The target is indolepyruvate oxidoreductase subunit beta.

Target sequence: MNTKSAILVGVGGQGAILTAKVFVNGLMKKGYDVKMSEVHGMSQRGGSVSTQVRWGEKVYSPLIGGGESDLMVAFEKMEAVRYANYLKPEGIAVINDYELASSTIAAGLCQYPEGCLEAMKKNFKCHVLNAADIAIGLGNAKCMNIVLFGAMTKTLALEDINWEEIIHETVPPKFLELNLAAFHAGRNAVR

Starting minibinder sequence: MTLREKMELAVKEAEERAGRELTFEESNDAVAALFVPIFLSAREYIEFIDFLREVYEEKKARQ

Structure prediction before any mutation:
């Protein structure tokens, strides 16, 4: 099996790092060699976060070069375009249709940019969902990250991994039922 | 100089240093260096994405 790569991008506090850890746990349990790299944005004001995961039979580096990622999961639309050069031209983007203004936009220094989702759809195959609305509909906006994880796993078609077991092992017991529902809602939102 | 012209120049200069045509991945990396400054807008990243698609399709068509 060739090395596969996924990049998860967003603004701090959206759960991208936790989502990547759930993903890595499942890959490792299946027996893949897995490497993960966490990169915070260069600006403290933006809070931009990038998590890179590589897996396969043998992985020599955690770092994804330009155009090398098979998948992007974007928790925020502007972050999708910020990191889109990492995605293979034939790769797939799972995009949360959600706006979370950077600190500069929130401070009124600039406006939220238009056209981010359109640009991604123009240039890549995309699965788009409003994971925040789905999570709210399930009773708790905090499970948005697991909604996106469900969409992620559906897109990657890693069907031989028991993702429900991984979620059970990773999330606190009081949130288990919610997160399993979120996972399935995310899977069902793809197609 | 427009951003498009800067991106084209970055590829040209990298090709001169390499003494050969760059792969898509090498072209991507060469242009990405222009995007090190933390204050670039989403509009500029959208231009980058569009440019990379053009580079990819051109190289693919010549195979």
């Amino acid at each position: 099996m060739n090395t596969k790569s996924a990049i998860l991008v967003g603004v701090g506090g959206q759960g991208a790092i936790l989502t990547a850890k759930v993903f890595v746990n499942g890959l490792m349990k299946k027996g893949y060699d897995v490497k993960m790299s966490e990169v915070h944005g260069m600006s403290q004001r933006g809070g931009s976060v990038s998590t890179q995961v590589r897996w396969g039979e043998k992985v020599y580096s955690p770092l994804i070069g330009g155009g090398e990622s098979d998948l992007m999961v974007a928790f925020e639309k502007m972050e999708a375009v910020r990191y889109a050069n990492y995605l293979k031209p034939e790769g797939i983007a799972v995009i949360n249709d959600y706006e979370l203004a950077s600190s500069t936009i929130a401070a009124g220094l600039c406006q939220y940019p238009e056209g981010c989702l359109e640009a991604m759809k123009k240039n890549f195959k995309c699965h788009v969902l409003n994971a925040a609305d789905i999570a709210i509909g399930l009773g708790n906006a905090k499970c948005m990250n697991i909604v996106l994880f469900g969409a992620m796993t559906k897109t990657l078609a890693l069907e031989d991994i028991n993702w429900e077991e991984i979620i059970h092992e990773t999330v606190p017991p009081k949130f288990l039922e919610l997160n399993l529902a979120a996972f399935h809602a995310g899977r069902n939102a793809v197609r | 100089m427009t951003l498009r012209e800067k991106m084209e120049l970055a590829v040209k200069e990298a090709e001169e240093r390499a003494g050969r045509e760059l792969t898509f991945e090498e072209s991507n990396d060469a242009v990405a260096a222009l995007f090190v400054p933390i204050f670039l807008s989403a509009r500029e990243y959208i231009e980058f994405i569009d440019f990379l698609r053009e580079v990819y399709e051109e190289k693919k068509a010549r195979q």

All the structures and binding outcomes here are computational predictions, not measured results.

## Step 1: E25F

We begin in the binder's second helix with E25F, which scores above the starting design. The glutamate only grazes target G66 and G67, whereas the phenylalanine rests against G67. Glycine leaves its backbone exposed, so this loop plausibly offers a good surface for a flat ring. We keep F25, and this variant becomes the parent, the best design so far, on which the next replacement is made.

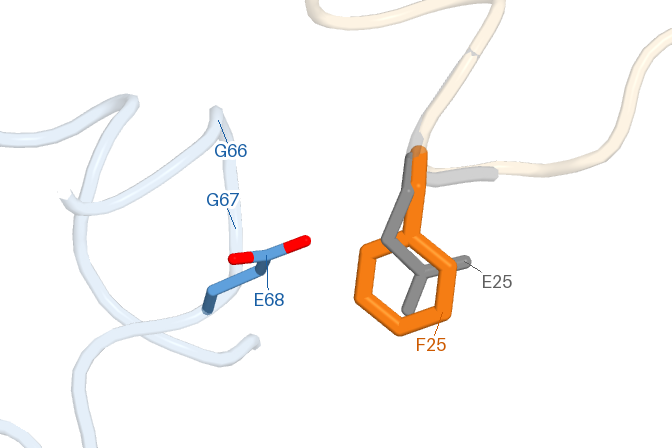
E25F beside target G66, G67 and E68, with the old side chain in gray, the new one in orange and target residues in blue. Here and below, any dashes link polar atoms that lie close in one sampled model; the discussion ignores those that don't recur across predictions.

## Step 2: F39D

Next comes F39D, in a binder loop, and it is predicted to be highly advantageous. The phenylalanine makes only glancing contact with target R45. The aspartate forms a salt bridge with a different target arginine, R82. The likely lesson is that a negative charge serves better near these basic residues than a greasy ring with little to lie against. D39 joins F25 in the parent.

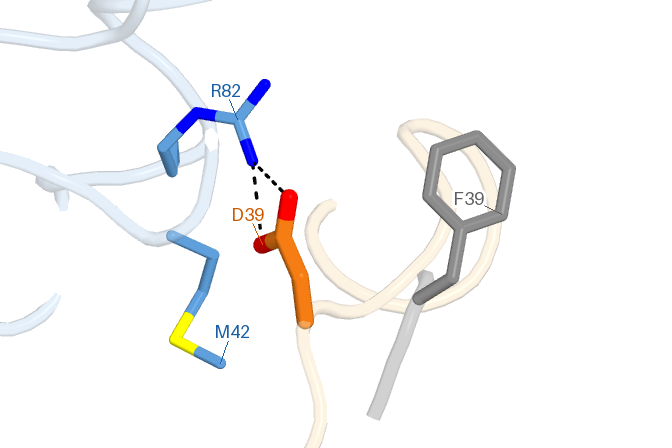
F39D with target M42 and R82, the old binder superimposed on the new pose.

## Step 3: N28T

Back in the second helix, N28T scores far below the parent. Look at what the asparagine does: it sits against target G66 and N85, and hydrogen bonds to both the backbone and the side chain of N85. Threonine retains only the G66 contact. It is polar too, but shorter and branched, and apparently cannot reproduce asparagine's fit. We stay with N28.

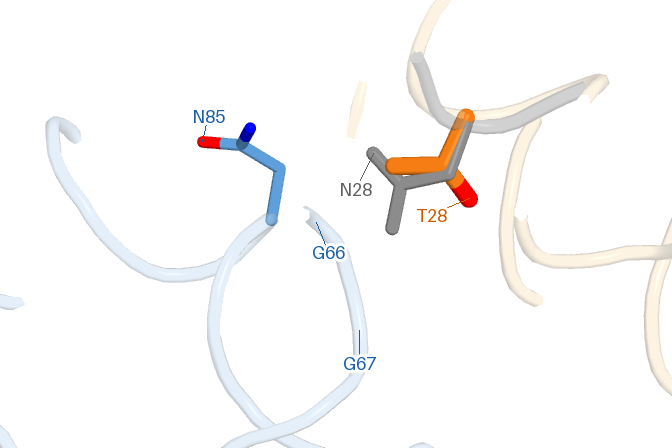
N28T with target G66, G67 and N85.

## Step 4: N28H

At the same position, N28H is expected to hurt badly. Yet histidine preserves the contacts with target G66 and N85, hydrogen bonds included. What disappears is next door, the hydrogen bond from binder D29 to the backbone of target G66. Perhaps the larger ring displaces its surroundings, which would mean that shape matters here along with hydrogen bonding. The parent stands.

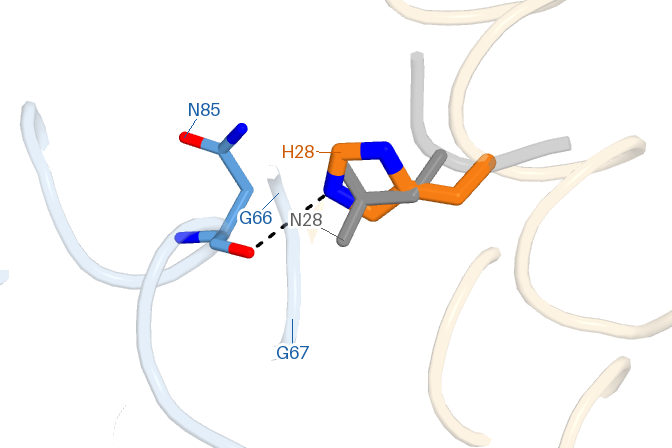
N28H with target G66, G67 and N85.

## Step 5: P37G

The loop replacement P37G makes the design more likely to bind, by the model. Proline just brushes target M42, and glycine has no lasting contact at all. Elsewhere, binder E57 is no longer close to target E90, a residue of the same charge. A more flexible loop may let the binder settle with less repulsion, although that is an inference. We carry G37 forward with F25 and D39.

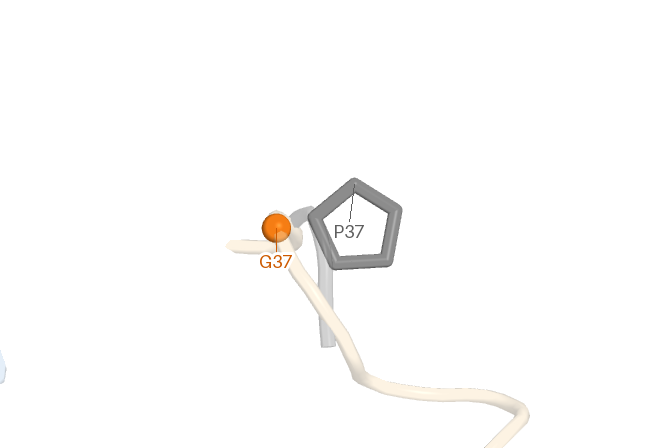
P37G, with no target residue near enough to be drawn.

## Step 6: F24D

Now take F24D, in the second helix, which is predicted to be severely damaging. In the parent, the phenylalanine lies against target P89, a familiar pairing of an aromatic ring with proline. With aspartate, the model cannot place the binder reliably, so we have no new contacts to read. Presumably a small, charged group is a poor substitute for that nonpolar surface. F24 stays.

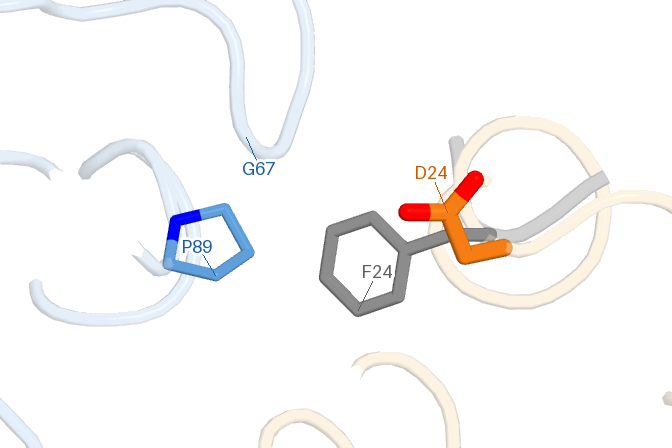
F24D with target G67 and P89, the variant overlaid on the parent's pose.

## Step 7: N28D

We return to binder position 28 with N28D, and the variant is much less likely to bind, by the model. The parent's asparagine touches target G66 and hydrogen bonds to N85, while the variant has no dependable docking arrangement. Aspartate is nearly the same size but lacks the amide group that can donate a hydrogen bond. Together with threonine and histidine, it suggests that the site needs both asparagine's shape and its chemistry. We retain N28.

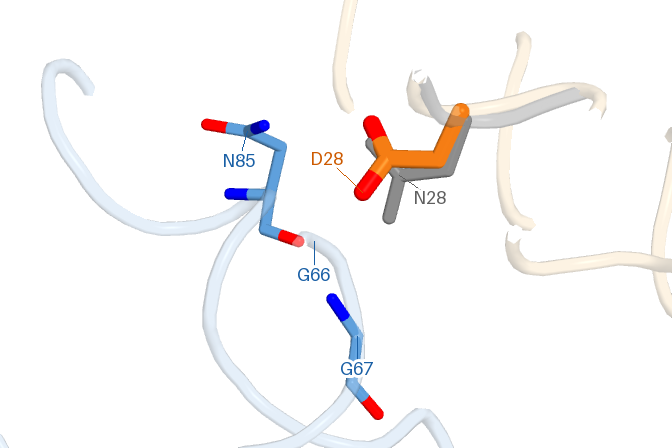
N28D placed on the parent's pose, beside target G66, G67 and N85.

## Step 8: F48S

In the third helix, F48S is predicted to be tolerated, scoring about level with the parent. The phenylalanine leans on target N85, and serine finds no stable partner. Binder N28 also loses its contact with target G66 and its hydrogen bond to the N85 side chain, and binder L52 loses touch with N85. You might expect a penalty, and the contacts do not explain its absence. With no gain, the parent keeps F48.

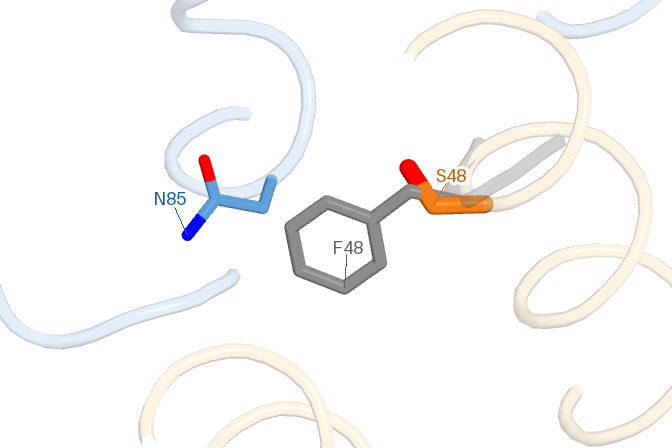
F48S with target N85.

## Step 9: D50L

A little further along that helix, D50L scores far below the parent. The aspartate makes a salt bridge with target K122 and a hydrogen bond with target N123. Leucine can do neither, and the model no longer settles on a trustworthy complex. This polar end of a target helix seems to call for a polar partner, so D50 remains.

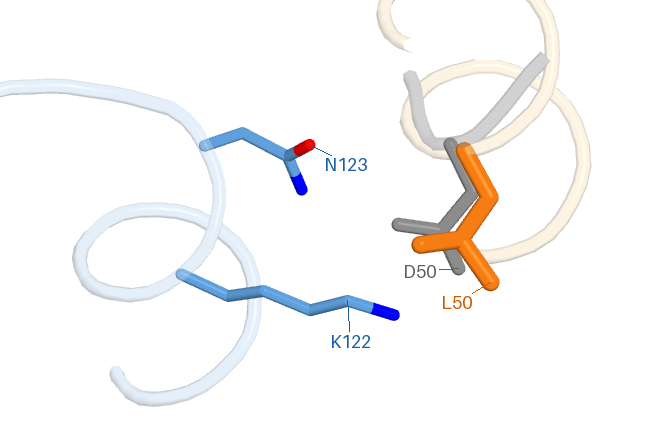
D50L with target K122 and N123, the variant superimposed on the parent's pose.

## Step 10: L52F

What about L52F, also in the third helix? This replacement is expected to hurt a great deal. Both leucine and phenylalanine press against target N85, so the contacts alone do not account for the drop. One possibility is that the bigger, stiffer ring fits poorly in a space that suits leucine. We keep L52.

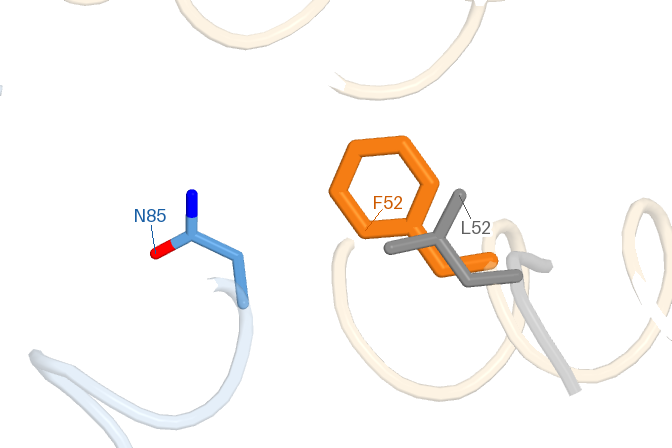
L52F with target N85.

## Step 11: S41T

S41T, in the loop before the third helix, leaves the prediction essentially unchanged. Neither serine nor threonine has a persistent contact with the target, so the added methyl group probably has little to act on. The replacement is not carried forward.

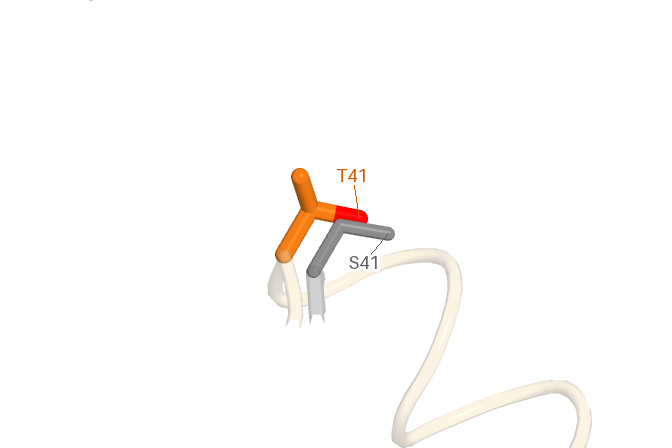
S41T, with no target residue close enough to show.

## Step 12: A32Q

With A32Q, in the second helix, the design scores about the same as the parent. Alanine scarcely reaches target N85. Glutamine extends to lie against target M42 and hydrogen bonds to target N85 and Y86. Why do the extra contacts bring no gain? The cost of ordering a long side chain and stripping away its water may cancel them. The parent keeps A32.

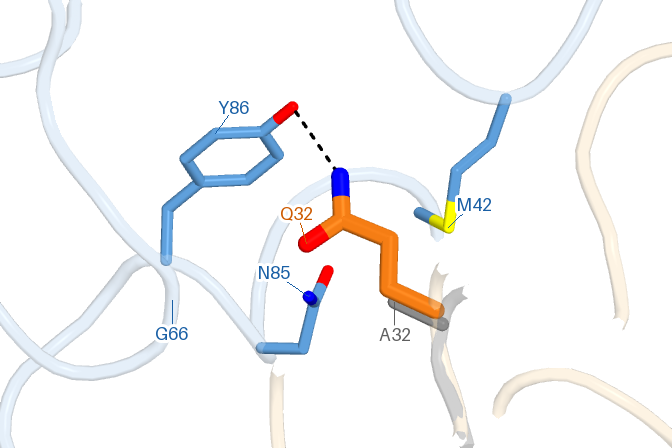
A32Q with target M42, G66, N85 and Y86.

## Step 13: S41A

We revisit the binder loop with S41A, which is predicted to be neutral. Alanine, like serine, does not engage the target in any sustained way. Removing the hydroxyl matters as little as adding a methyl, which suggests that this position is indifferent among these small side chains. S41 stays in place.

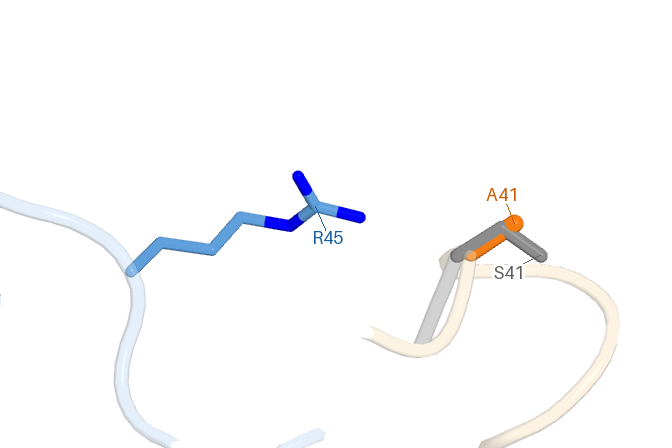
S41A with target R45.

## Step 14: R53M

In the third helix, R53M leaves the design far less likely to bind, by the model. Arginine lies along target P89 and N123 and hydrogen bonds to the backbone of each. Methionine offers a long, flexible chain but cannot donate those bonds, and the binder's placement becomes uncertain. The arginine's polar head therefore seems important, and we hold on to R53.

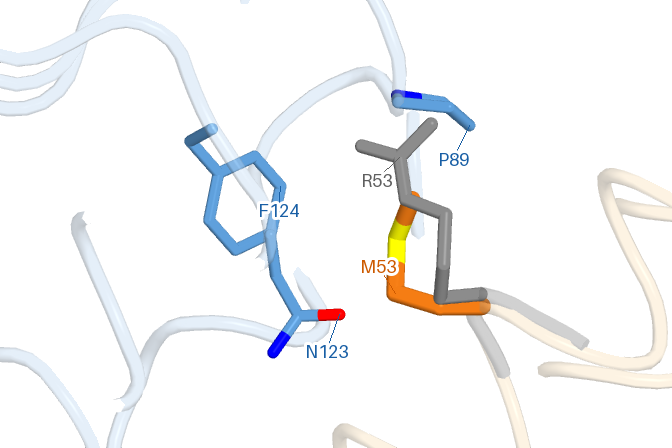
R53M overlaid on the parent's pose, with target P89, N123 and F124.

## Step 15: I49Q

One helical turn earlier, I49Q is predicted to be very damaging. Isoleucine nestles among target V81, A84, N123 and F124, a largely hydrophobic patch. With glutamine, the model finds no convincing way to dock the binder. A reasonable reading is that an amide is costly to bury among mostly nonpolar neighbours. I49 is retained.

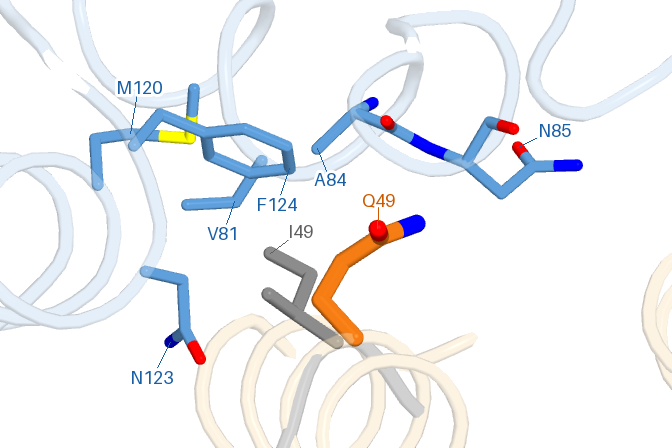
I49Q set on the parent's pose, with target V81, A84, N85, M120, N123 and F124.

## Step 16: F25Q

Back in the second helix, F25Q scores on a par with the parent. The ring's contact with target G67 gives way to a glutamine that touches target E68 and hydrogen bonds to it. This target loop apparently accepts either kind of partner. Both residues also lack the starting glutamate's negative charge, which may be unwelcome near E68. The parent keeps F25.

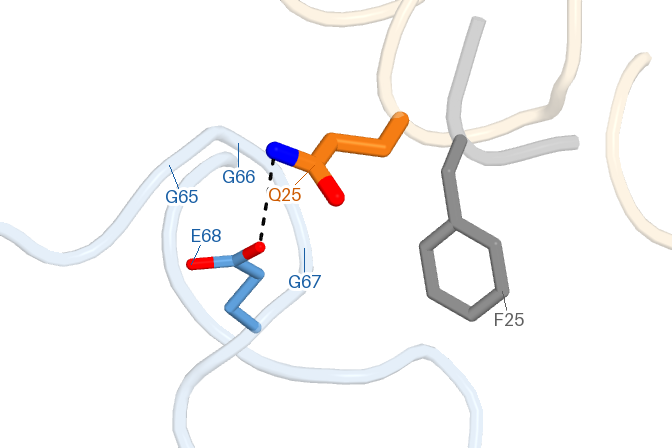
F25Q with target G65, G66, G67 and E68.

## What the target asks of a binder

The best design overall carries E25F, P37G and F39D. It scores far above the start, and the model is confident of its interface.

Final sequence: MTLREKMELAVKEAEERAGRELTFFESNDAVAALFVGIDLSAREYIEFIDFLREVYEEKKARQ

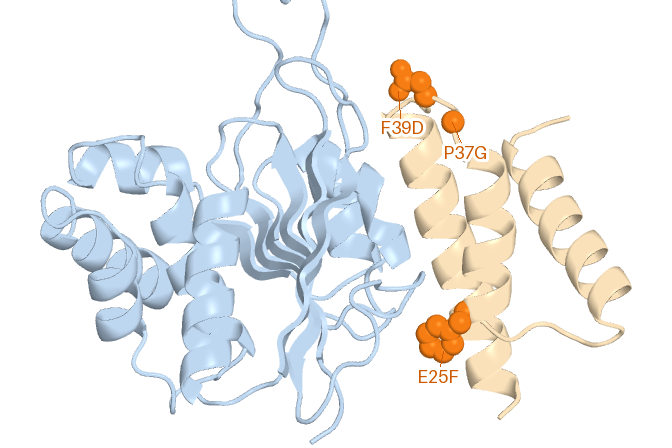
The whole final complex, with the target in pale blue, the binder in pale orange and the side chains that differ from the start as orange spheres.

So what do the predictions favor? On the binder's third helix, they favor hydrophobic I49 against target V81, A84 and F124, acidic D50 facing target K122 and N123, and R53 reaching the backbone of target P89 and N123. At binder position 52, leucine is much preferred to phenylalanine. Binder A42, Y45, I46, Y56 and K60 also line the modelled interface, although no step tests them.

On the second helix, the predictions favor the ring of F24 against target P89, and asparagine at 28 for its hydrogen bonds to target N85. Position 25 can take phenylalanine or glutamine. In the binder loop, they favor glycine at 37 and aspartate at 39, though the salt bridge to target R82 seen in step 2 is not among the final model's steady contacts. Binder positions 32, 41 and 48 tolerate the replacements tried.

By the model, the things to avoid are putting charge or polarity at binder positions 24 and 49, removing the polar groups at 50 and 53, adding bulk at 52, and exchanging N28 even for a close chemical relative.